Biochemist: The target is a bacterial VTC domain-containing protein: MALQAGDDRSLAAEEPECQKKRAHRGAIGEVWMKGPIYQARIERNYQVGVSEDGVAGLWRELSECLPKYGLHPIYEITCVGSVYFDNRDCDLTRYTVINGGRHILVRLRTYENYGESPKPISDYWVEVKIREKERWRKKRFRLHRADLPGFLEGRDGGQSVLDYNQNGVDPEVIRNLYRETQETVLTTGLKPVLLLTYKRMAFQNEIERLCLDWDIQSYHVGTDVYSYDSWKYPIEEPVGKSDKTILELKYPQSSPPAWIADLEKRYPIRETNFSKYVEGMGFLFQGPLKHHKEANSFLRKIEAYRPESQPLG

The starting design is a 71-residue minibinder: DDDFLDFDDEKSAESFARLLALQLSIKLEDDGDDDLDDDDIEKAIEEMIEGVKPKNKKSILKLVMKLMKKK

Predicted structure:
Amino acid sequence: MALQAGDDRSLAAEEPECQKKRAHRGAIGEVWMKGPIYQARIERNYQVGVSEDGVAGLWRELSECLPKYGLHPIYEITCVGSVYFDNRDCDLTRYTVINGGRHILVRLRTYENYGESPKPISDYWVEVKIREKERWRKKRFRLHRADLPGFLEGRDGGQSVLDYNQNGVDPEVIRNLYRETQETVLTTGLKPVLLLTYKRMAFQNEIERLCLDWDIQSYHVGTDVYSYDSWKYPIEEPVGKSDKTILELKYPQSSPPAWIADLEKRYPIRETNFSKYVEGMGFLFQGPLKHHKEANSFLRKIEAYRPESQPLG
Amino acid sequence: DDDFLDFDDEKSAESFARLLALQLSIKLEDDGDDDLDDDDIEKAIEEMIEGVKPKNKKSILKLVMKLMKKK
Repeated sequence: MALQAGDDRSLAAEEPECQKKRAHRGAIGEVWMKGPIYQARIERNYQVGVSEDGVAGLWRELSECLPKYGLHPIYEITCVGSVYFDNRDCDLTRYTVINGGRHILVRLRTYENYGESPKPISDYWVEVKIREKERWRKKRFRLHRADLPGFLEGRDGGQSVLDYNQNGVDPEVIRNLYRETQETVLTTGLKPVLLLTYKRMAFQNEIERLCLDWDIQSYHVGTDVYSYDSWKYPIEEPVGKSDKTILELKYPQSSPPAWIADLEKRYPIRETNFSKYVEGMGFLFQGPLKHHKEANSFLRKIEAYRPESQPLG
Repeated sequence: DDDFLDFDDEKSAESFARLLALQLSIKLEDDGDDDLDDDDIEKAIEEMIEGVKPKNKKSILKLVMKLMKKK
């Protein structure tokens, strides 16, 4: 996996030149252009009425039908691992469940090929992702595994972080993002709390992306997660497994693309307010975090959860 | 939803304010709004803290404003 073009799974089938092409081809200031350091998207989720066993059939049909809308597969089946942070008071959970579905997510993310043996993690995407109303925005930078202790301890990333993020982005932007994220993590006491793993296939054109996500599993973690060589197959048992398979549609316009209606007619998909993060935190408060002073309040709000806006067309 | 966000002490309020400043910084940078004055920024913050108990709003607003100016 480390030998693939770039570390972004959205470009896994291509060399570094493909990353440059993606950056050039990302029309209209879009995320595909800059190795997704900054993204603004409306996200819609659809629950899919096929089981995990039916995913391969659905993927095949999507591969045949989506090219007429310019959407093509962008990498092989990928195992996504995401470690979400929170603090002792669970402020990020509180913000999400009380504040009308607004989100602040701070996470580390890895990508591994589904069909390969696990390989030691070499790097992480450090991501801050926010939602306000229907729009999601994301900043992220790549962090070599060897630089992670320094990041967590408040040390300057130095030239190593800049070198690892040489993808056409102004070095000062990377330096500021590293510092701003690091300061936030340290001063608010953010630490790992939830590992989410799932499988993903993605299709995209120049402005839209459709991801098929399945096998979504949640794990309670702490800082011990940094010692894992792979997040693809965590050692411990999950605290919960989702019963959902999700199509995640990302698009930049205020209205969804017209082609989604064709998919809604052909396939058993239904728009949903589902959030992997909210479900995963729910599993934690039902189990290992059940004695947290806010656990019952959070569970009640998670069960009533409504994102502030999720357009239905 | 019947609960407002509350904070036990000043340190918890500071932590929350830093998270809000980060969110606002990302939003403003992405929207390309370099010309916003303090009133525009205050209004944006007031919307973000609508669910905070009134007793905490003033101090959180002040903290977020301070953090936004430091960059």

How does it sit?

Structural biologist: Its first helix lays L19, L22 and I26 across target residues L92, V128 and I130, ending in acidic side chains beside the target's R137 and K139. Its N-terminal loop reaches the target's I98 and K301. All structures and outcomes here are computed predictions, and real binding may differ.

Biochemist: How would E47R change the binder's engagement with the target?

Structural biologist: Predicted engagement is essentially unchanged, so the starting design remains the baseline. In the second helix, glutamate only grazes target R102, and arginine only grazes N99 and R102. The contact is probably too marginal for charge reversal to matter.

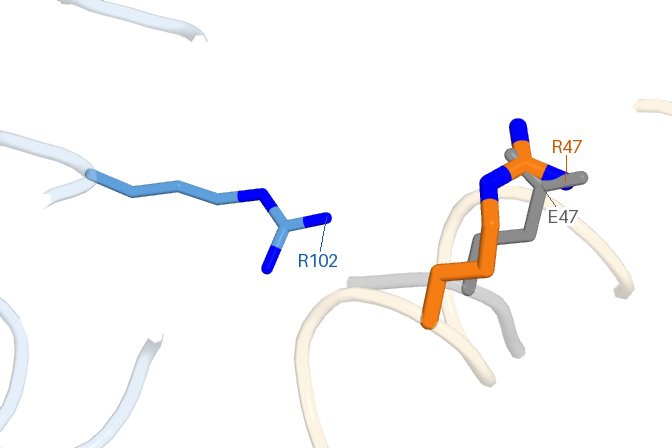
E47R beside target R102, with the old side chain gray, the new one orange and target residues blue. Throughout, dashed lines are the polar contacts of just the one model drawn; the text goes by what most predictions agree on, which may be fewer bonds.

Biochemist: Does D30V improve binding?

Structural biologist: Yes, in the prediction, and this mutant becomes the baseline. Near the first helix's end, aspartate forms a salt bridge with target R137. Valine gives that up but still rests against R137 and adds the target's Y38 and A40, suggesting that nonpolar packing is worth more here than the charge pair.

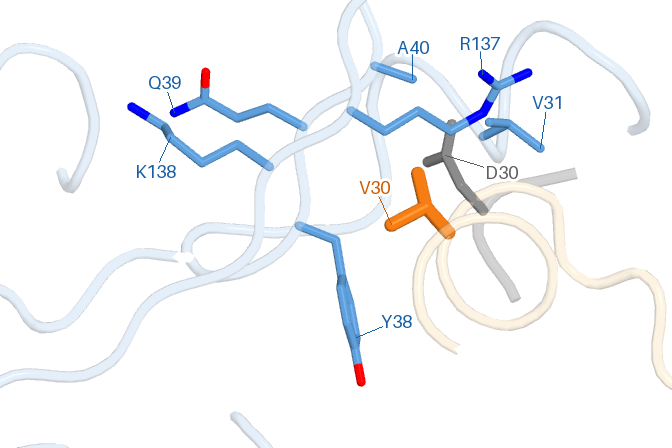
D30V with target Y38, A40 and R137.

Biochemist: Would F7E/E29L/V30E be a step backward?

Structural biologist: Yes, predicted binding worsens sharply, and the mutant cannot be placed reliably. In the baseline, loop residue F7 brushes target R94, E29 pairs with target K139, and V30 covers target Y38 and A40. Removing a salt bridge while charging a packed position could be costly, but no single edit can be blamed.

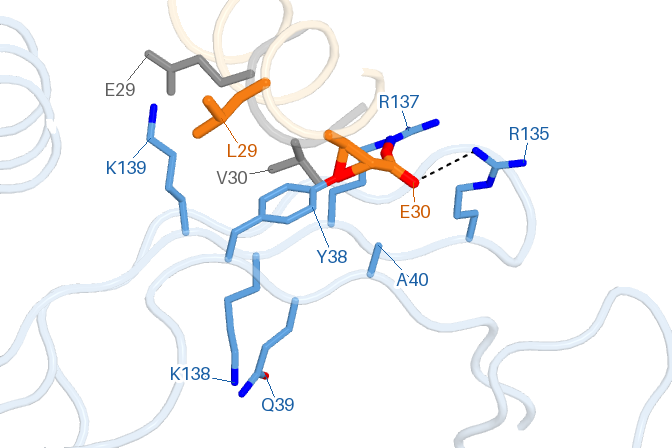
V30E and E29L with target Y38, A40, R137 and K139.

Biochemist: Evaluate L5M/D33M: better binder, worse binder, or equivalent?

Structural biologist: A much better binder, as modelled, and both edits join the baseline. In the N-terminal loop, methionine keeps leucine's contacts with target R94 and I98 and also reaches Y95. Its longer, flexible chain may fit that surface better. Loop position 33 has no lasting contact either way, though its contribution cannot be separated out.

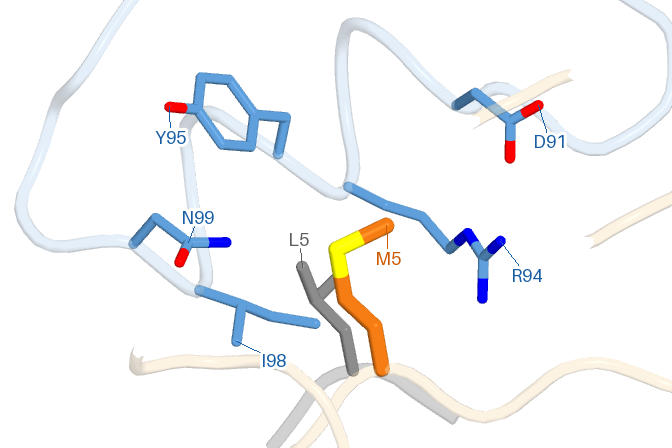
L5M with target R94, Y95 and I98.

Biochemist: How would M48L change engagement?

Structural biologist: It is expected to weaken engagement greatly, so methionine stays. In the second helix, M48 has a backbone hydrogen bond with target Y95, whereas leucine only skims target N99 and R102. A backbone bond doesn't require methionine, so the contacts explain this poorly; the helix may settle differently in this mutant.

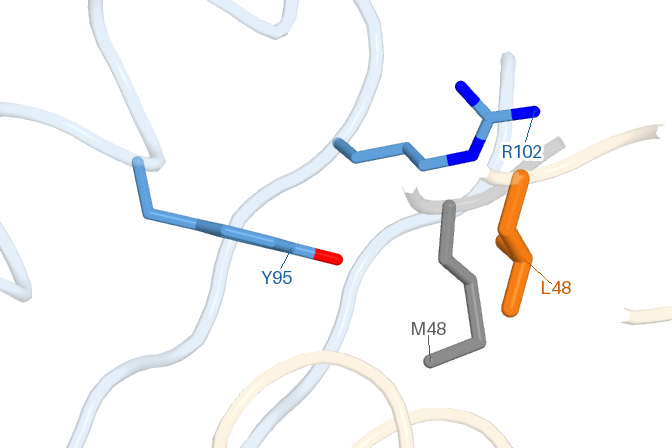
M48L with target Y95 and R102.

Biochemist: Does L22F improve binding?

Structural biologist: No, it's predicted to be roughly neutral, and leucine stays. Midway along the first helix, phenylalanine keeps the contacts with target V128, E180 and T184 and adds T181. There seems to be room for a ring, but little reward.

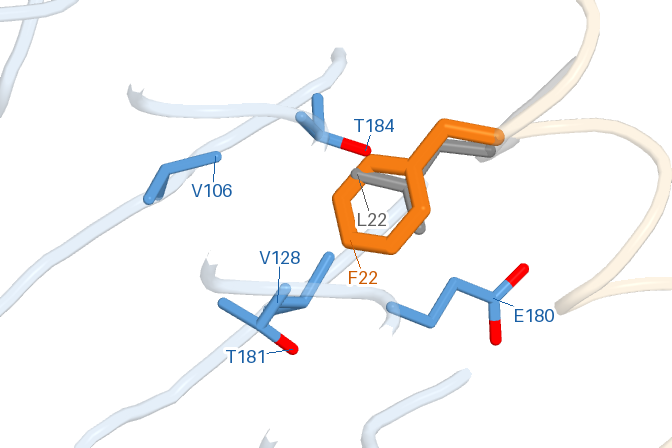
L22F with target V128, E180, T181 and T184.

Biochemist: Would Q23M/I26V/K27I be a step backward?

Structural biologist: No, a predicted step forward, and all three first-helix edits enter the baseline. M23 loses glutamine's hydrogen bond to target Y95 but still packs against Y95, I104 and I130, adding E132. V26 keeps isoleucine's target partners, V128, I130 and K139. I27 trades lysine's salt bridge with target E132 for packing against I130, E132 and R137, and removes a positive charge beside R137. That relief may help, as may a new salt bridge from binder E50 to target R102.

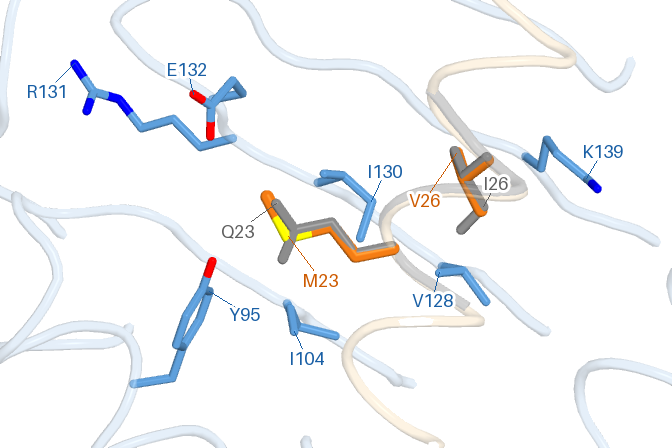
Q23M and I26V with target Y95, I104, V128 and I130.

Biochemist: Evaluate S15I/R18K: better, worse, or equivalent?

Structural biologist: Equivalent in the prediction, so neither is kept. Early in the first helix, isoleucine leans on target T188, which serine hardly reaches, and lysine lies against target T187 and T188 as arginine does. Binder L19 loses contact with target D91, perhaps offsetting any gain.

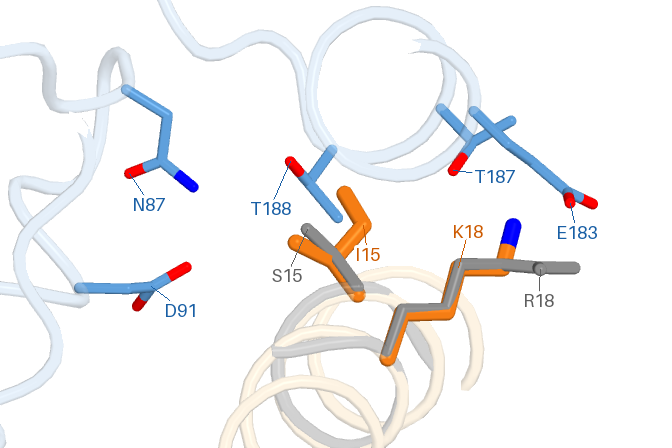
R18K and S15I with target D91, T187 and T188.

Biochemist: How would M23Q/D34E change engagement?

Structural biologist: Modelled engagement stays about level, and the baseline stands. Glutamine regains its hydrogen bond to target Y95, while loop position 34 has no stable partner either way. Methionine therefore looks dispensable at 23, which points to I26V, K27I or both for the earlier gain.

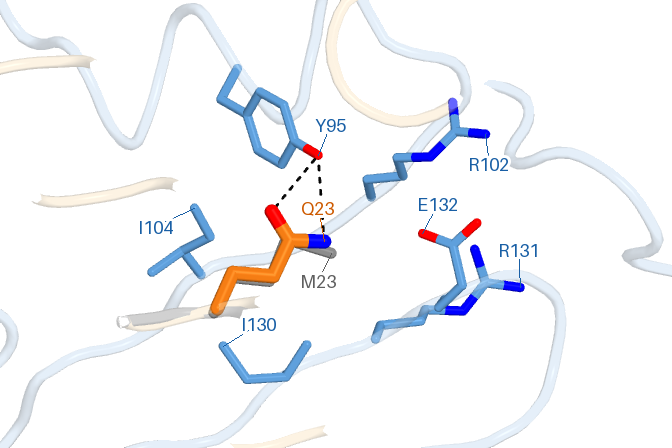
M23Q with target Y95, I104, I130 and E132.

Biochemist: Does D2E/S12A improve binding?

Structural biologist: No, the computed effect is roughly neutral, and neither carries forward. In the N-terminal loop, glutamate keeps the salt bridge to target R300, but loses the one to K301 and the hydrogen bond to S297. Keeping an acid there may suffice. Position 12 only brushes target D89, as serine or alanine.

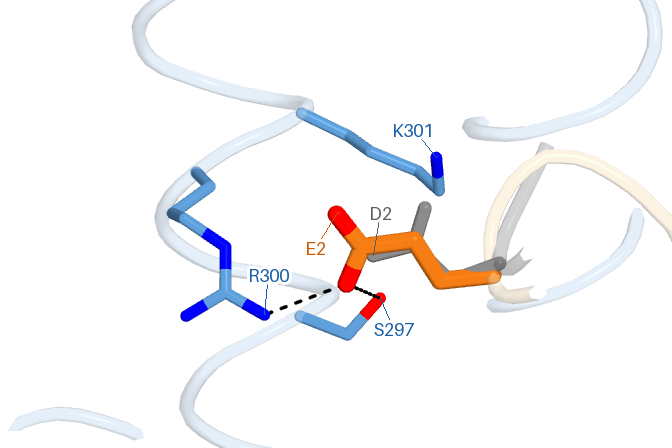
D2E with target S297, R300 and K301.

Biochemist: Would D3N/M48L be a step backward?

Structural biologist: No, the prediction is more like standing still, and the baseline holds. Asparagine loses the loop's salt bridge from position 3 to target K301. Leucine this time retains the backbone hydrogen bond with target Y95, so its earlier penalty seems to depend on the surrounding sequence.

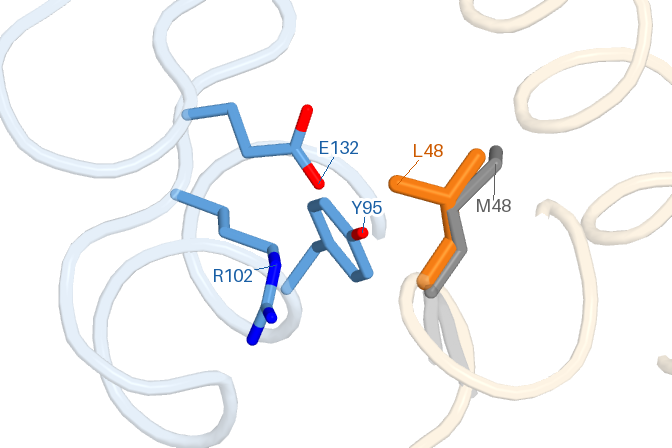
M48L with target Y95, R102 and E132.

Biochemist: Is L19N/S25T/V26M better, worse, or equivalent?

Structural biologist: A far worse binder by prediction, with no dependable bound arrangement. In the baseline, L19 nestles among target D91, L92, T188 and L190, S25 hydrogen-bonds to target E180, and V26 meets target V128 and I130. Polar asparagine may suit those leucines poorly, and methionine may crowd its site, but the effects are entangled.

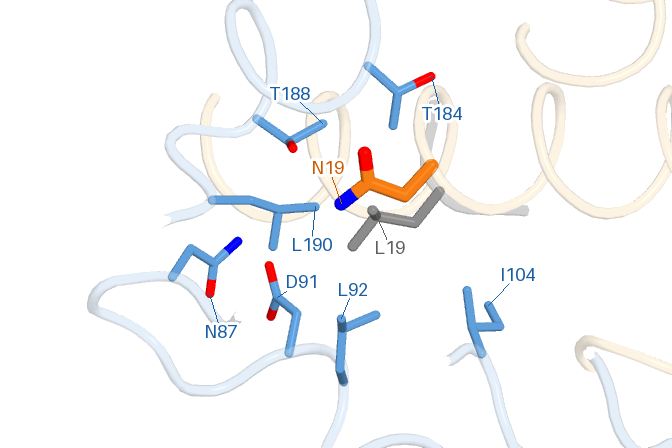
L19N, laid onto the baseline's pose, with target D91, L92, T188 and L190.

Biochemist: How would R18K/L22F change engagement?

Structural biologist: Expected engagement hardly moves, so neither is adopted. Lysine again lies against target T187 and T188, and phenylalanine again adds target T181, while binder V26 loses target V128. Both edited positions appear to tolerate chemically similar replacements.

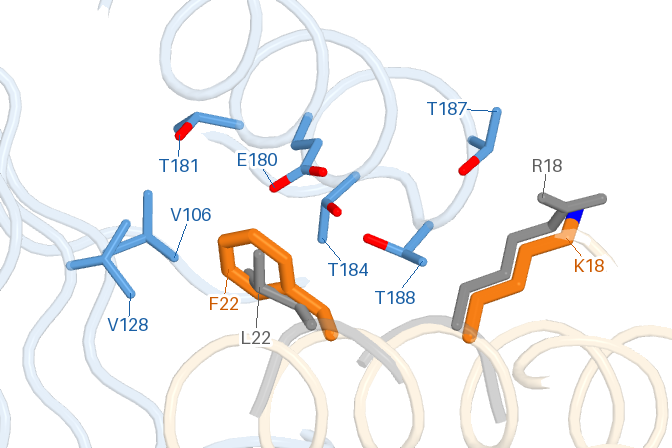
L22F and R18K with target V128, T181, T187 and T188.

Biochemist: Does F16L improve binding?

Structural biologist: No, it makes predicted binding worse, so phenylalanine stays. Both residues pack from the first helix against target Y95, but with leucine, binder D2 loses its salt bridge to target R300, and D3 its bridge to target K301. The aromatic ring may help position the N-terminal loop.

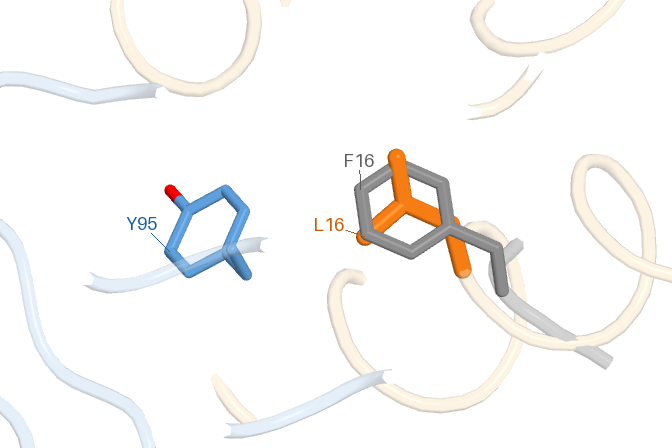
F16L with target Y95.

Biochemist: Would D2L/D31L/K71S be a step backward?

Structural biologist: Yes, modelled binding worsens greatly, and the mutant is set aside. Salt bridges disappear between binder D2 and target R300 and K301, binder D31 and target R137, and binder K71 and target E180. L2 packs against target I98 and F298, among others, and L31 against target R137, while S71 finds no lasting partner. That packing apparently cannot replace the charge pairs collectively.

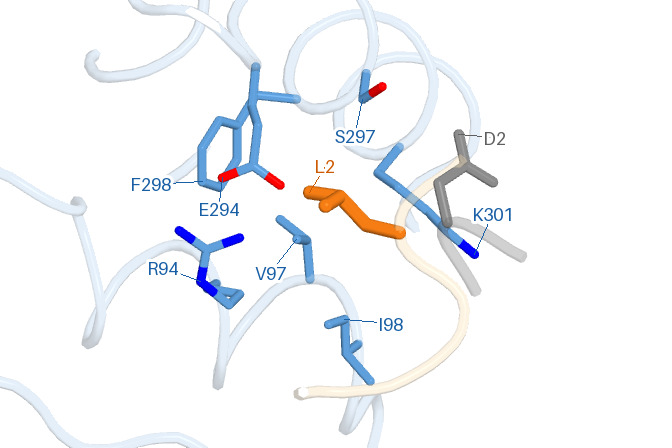
D2L with target I98, S297, F298 and K301.

Biochemist: Which design comes out best overall?

Structural biologist: The one carrying L5M/Q23M/I26V/K27I/D30V/D33M, predicted to bind far better than the start: DDDFMDFDDEKSAESFARLLALMLSVILEVDGMDDLDDDDIEKAIEEMIEGVKPKNKKSILKLVMKLMKKK

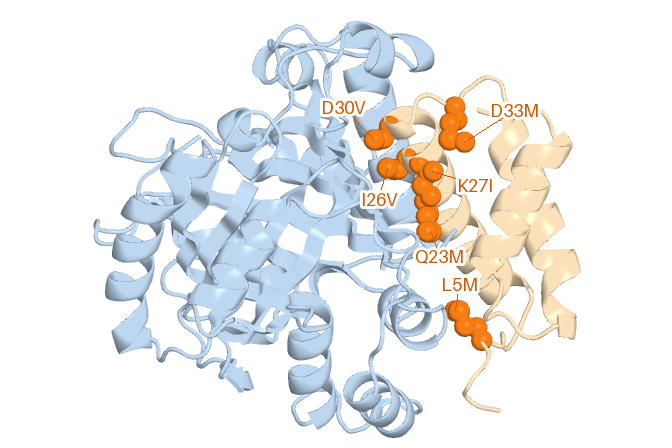
The whole final complex, with the target pale blue, the binder pale orange and side chains that differ from the start as orange spheres.

Biochemist: What does this target want from a binder?

Structural biologist: The predictions favor a helix with a largely nonpolar face: an aromatic ring at 16 against target Y95, leucine at 19, leucine or phenylalanine at 22, and branched hydrophobic residues at 26, 27 and 30, along the target's strands. Single edits support F16 and V30, whereas the case for 19, 26 and 27 rests on combined edits. Position 23 accepts methionine or glutamine, and 18 arginine or lysine.

Around that helix, they favor methionine at 5, seen only together with methionine at 33, and methionine is the safer choice at 48. They also favor complementary charges: acids at 2, 29 and 31 facing the target's R300, K139 and R137, and lysine at 71 facing its E180. They argue against making the packed face polar, shrinking F16 to leucine, or stripping several salt bridges at once.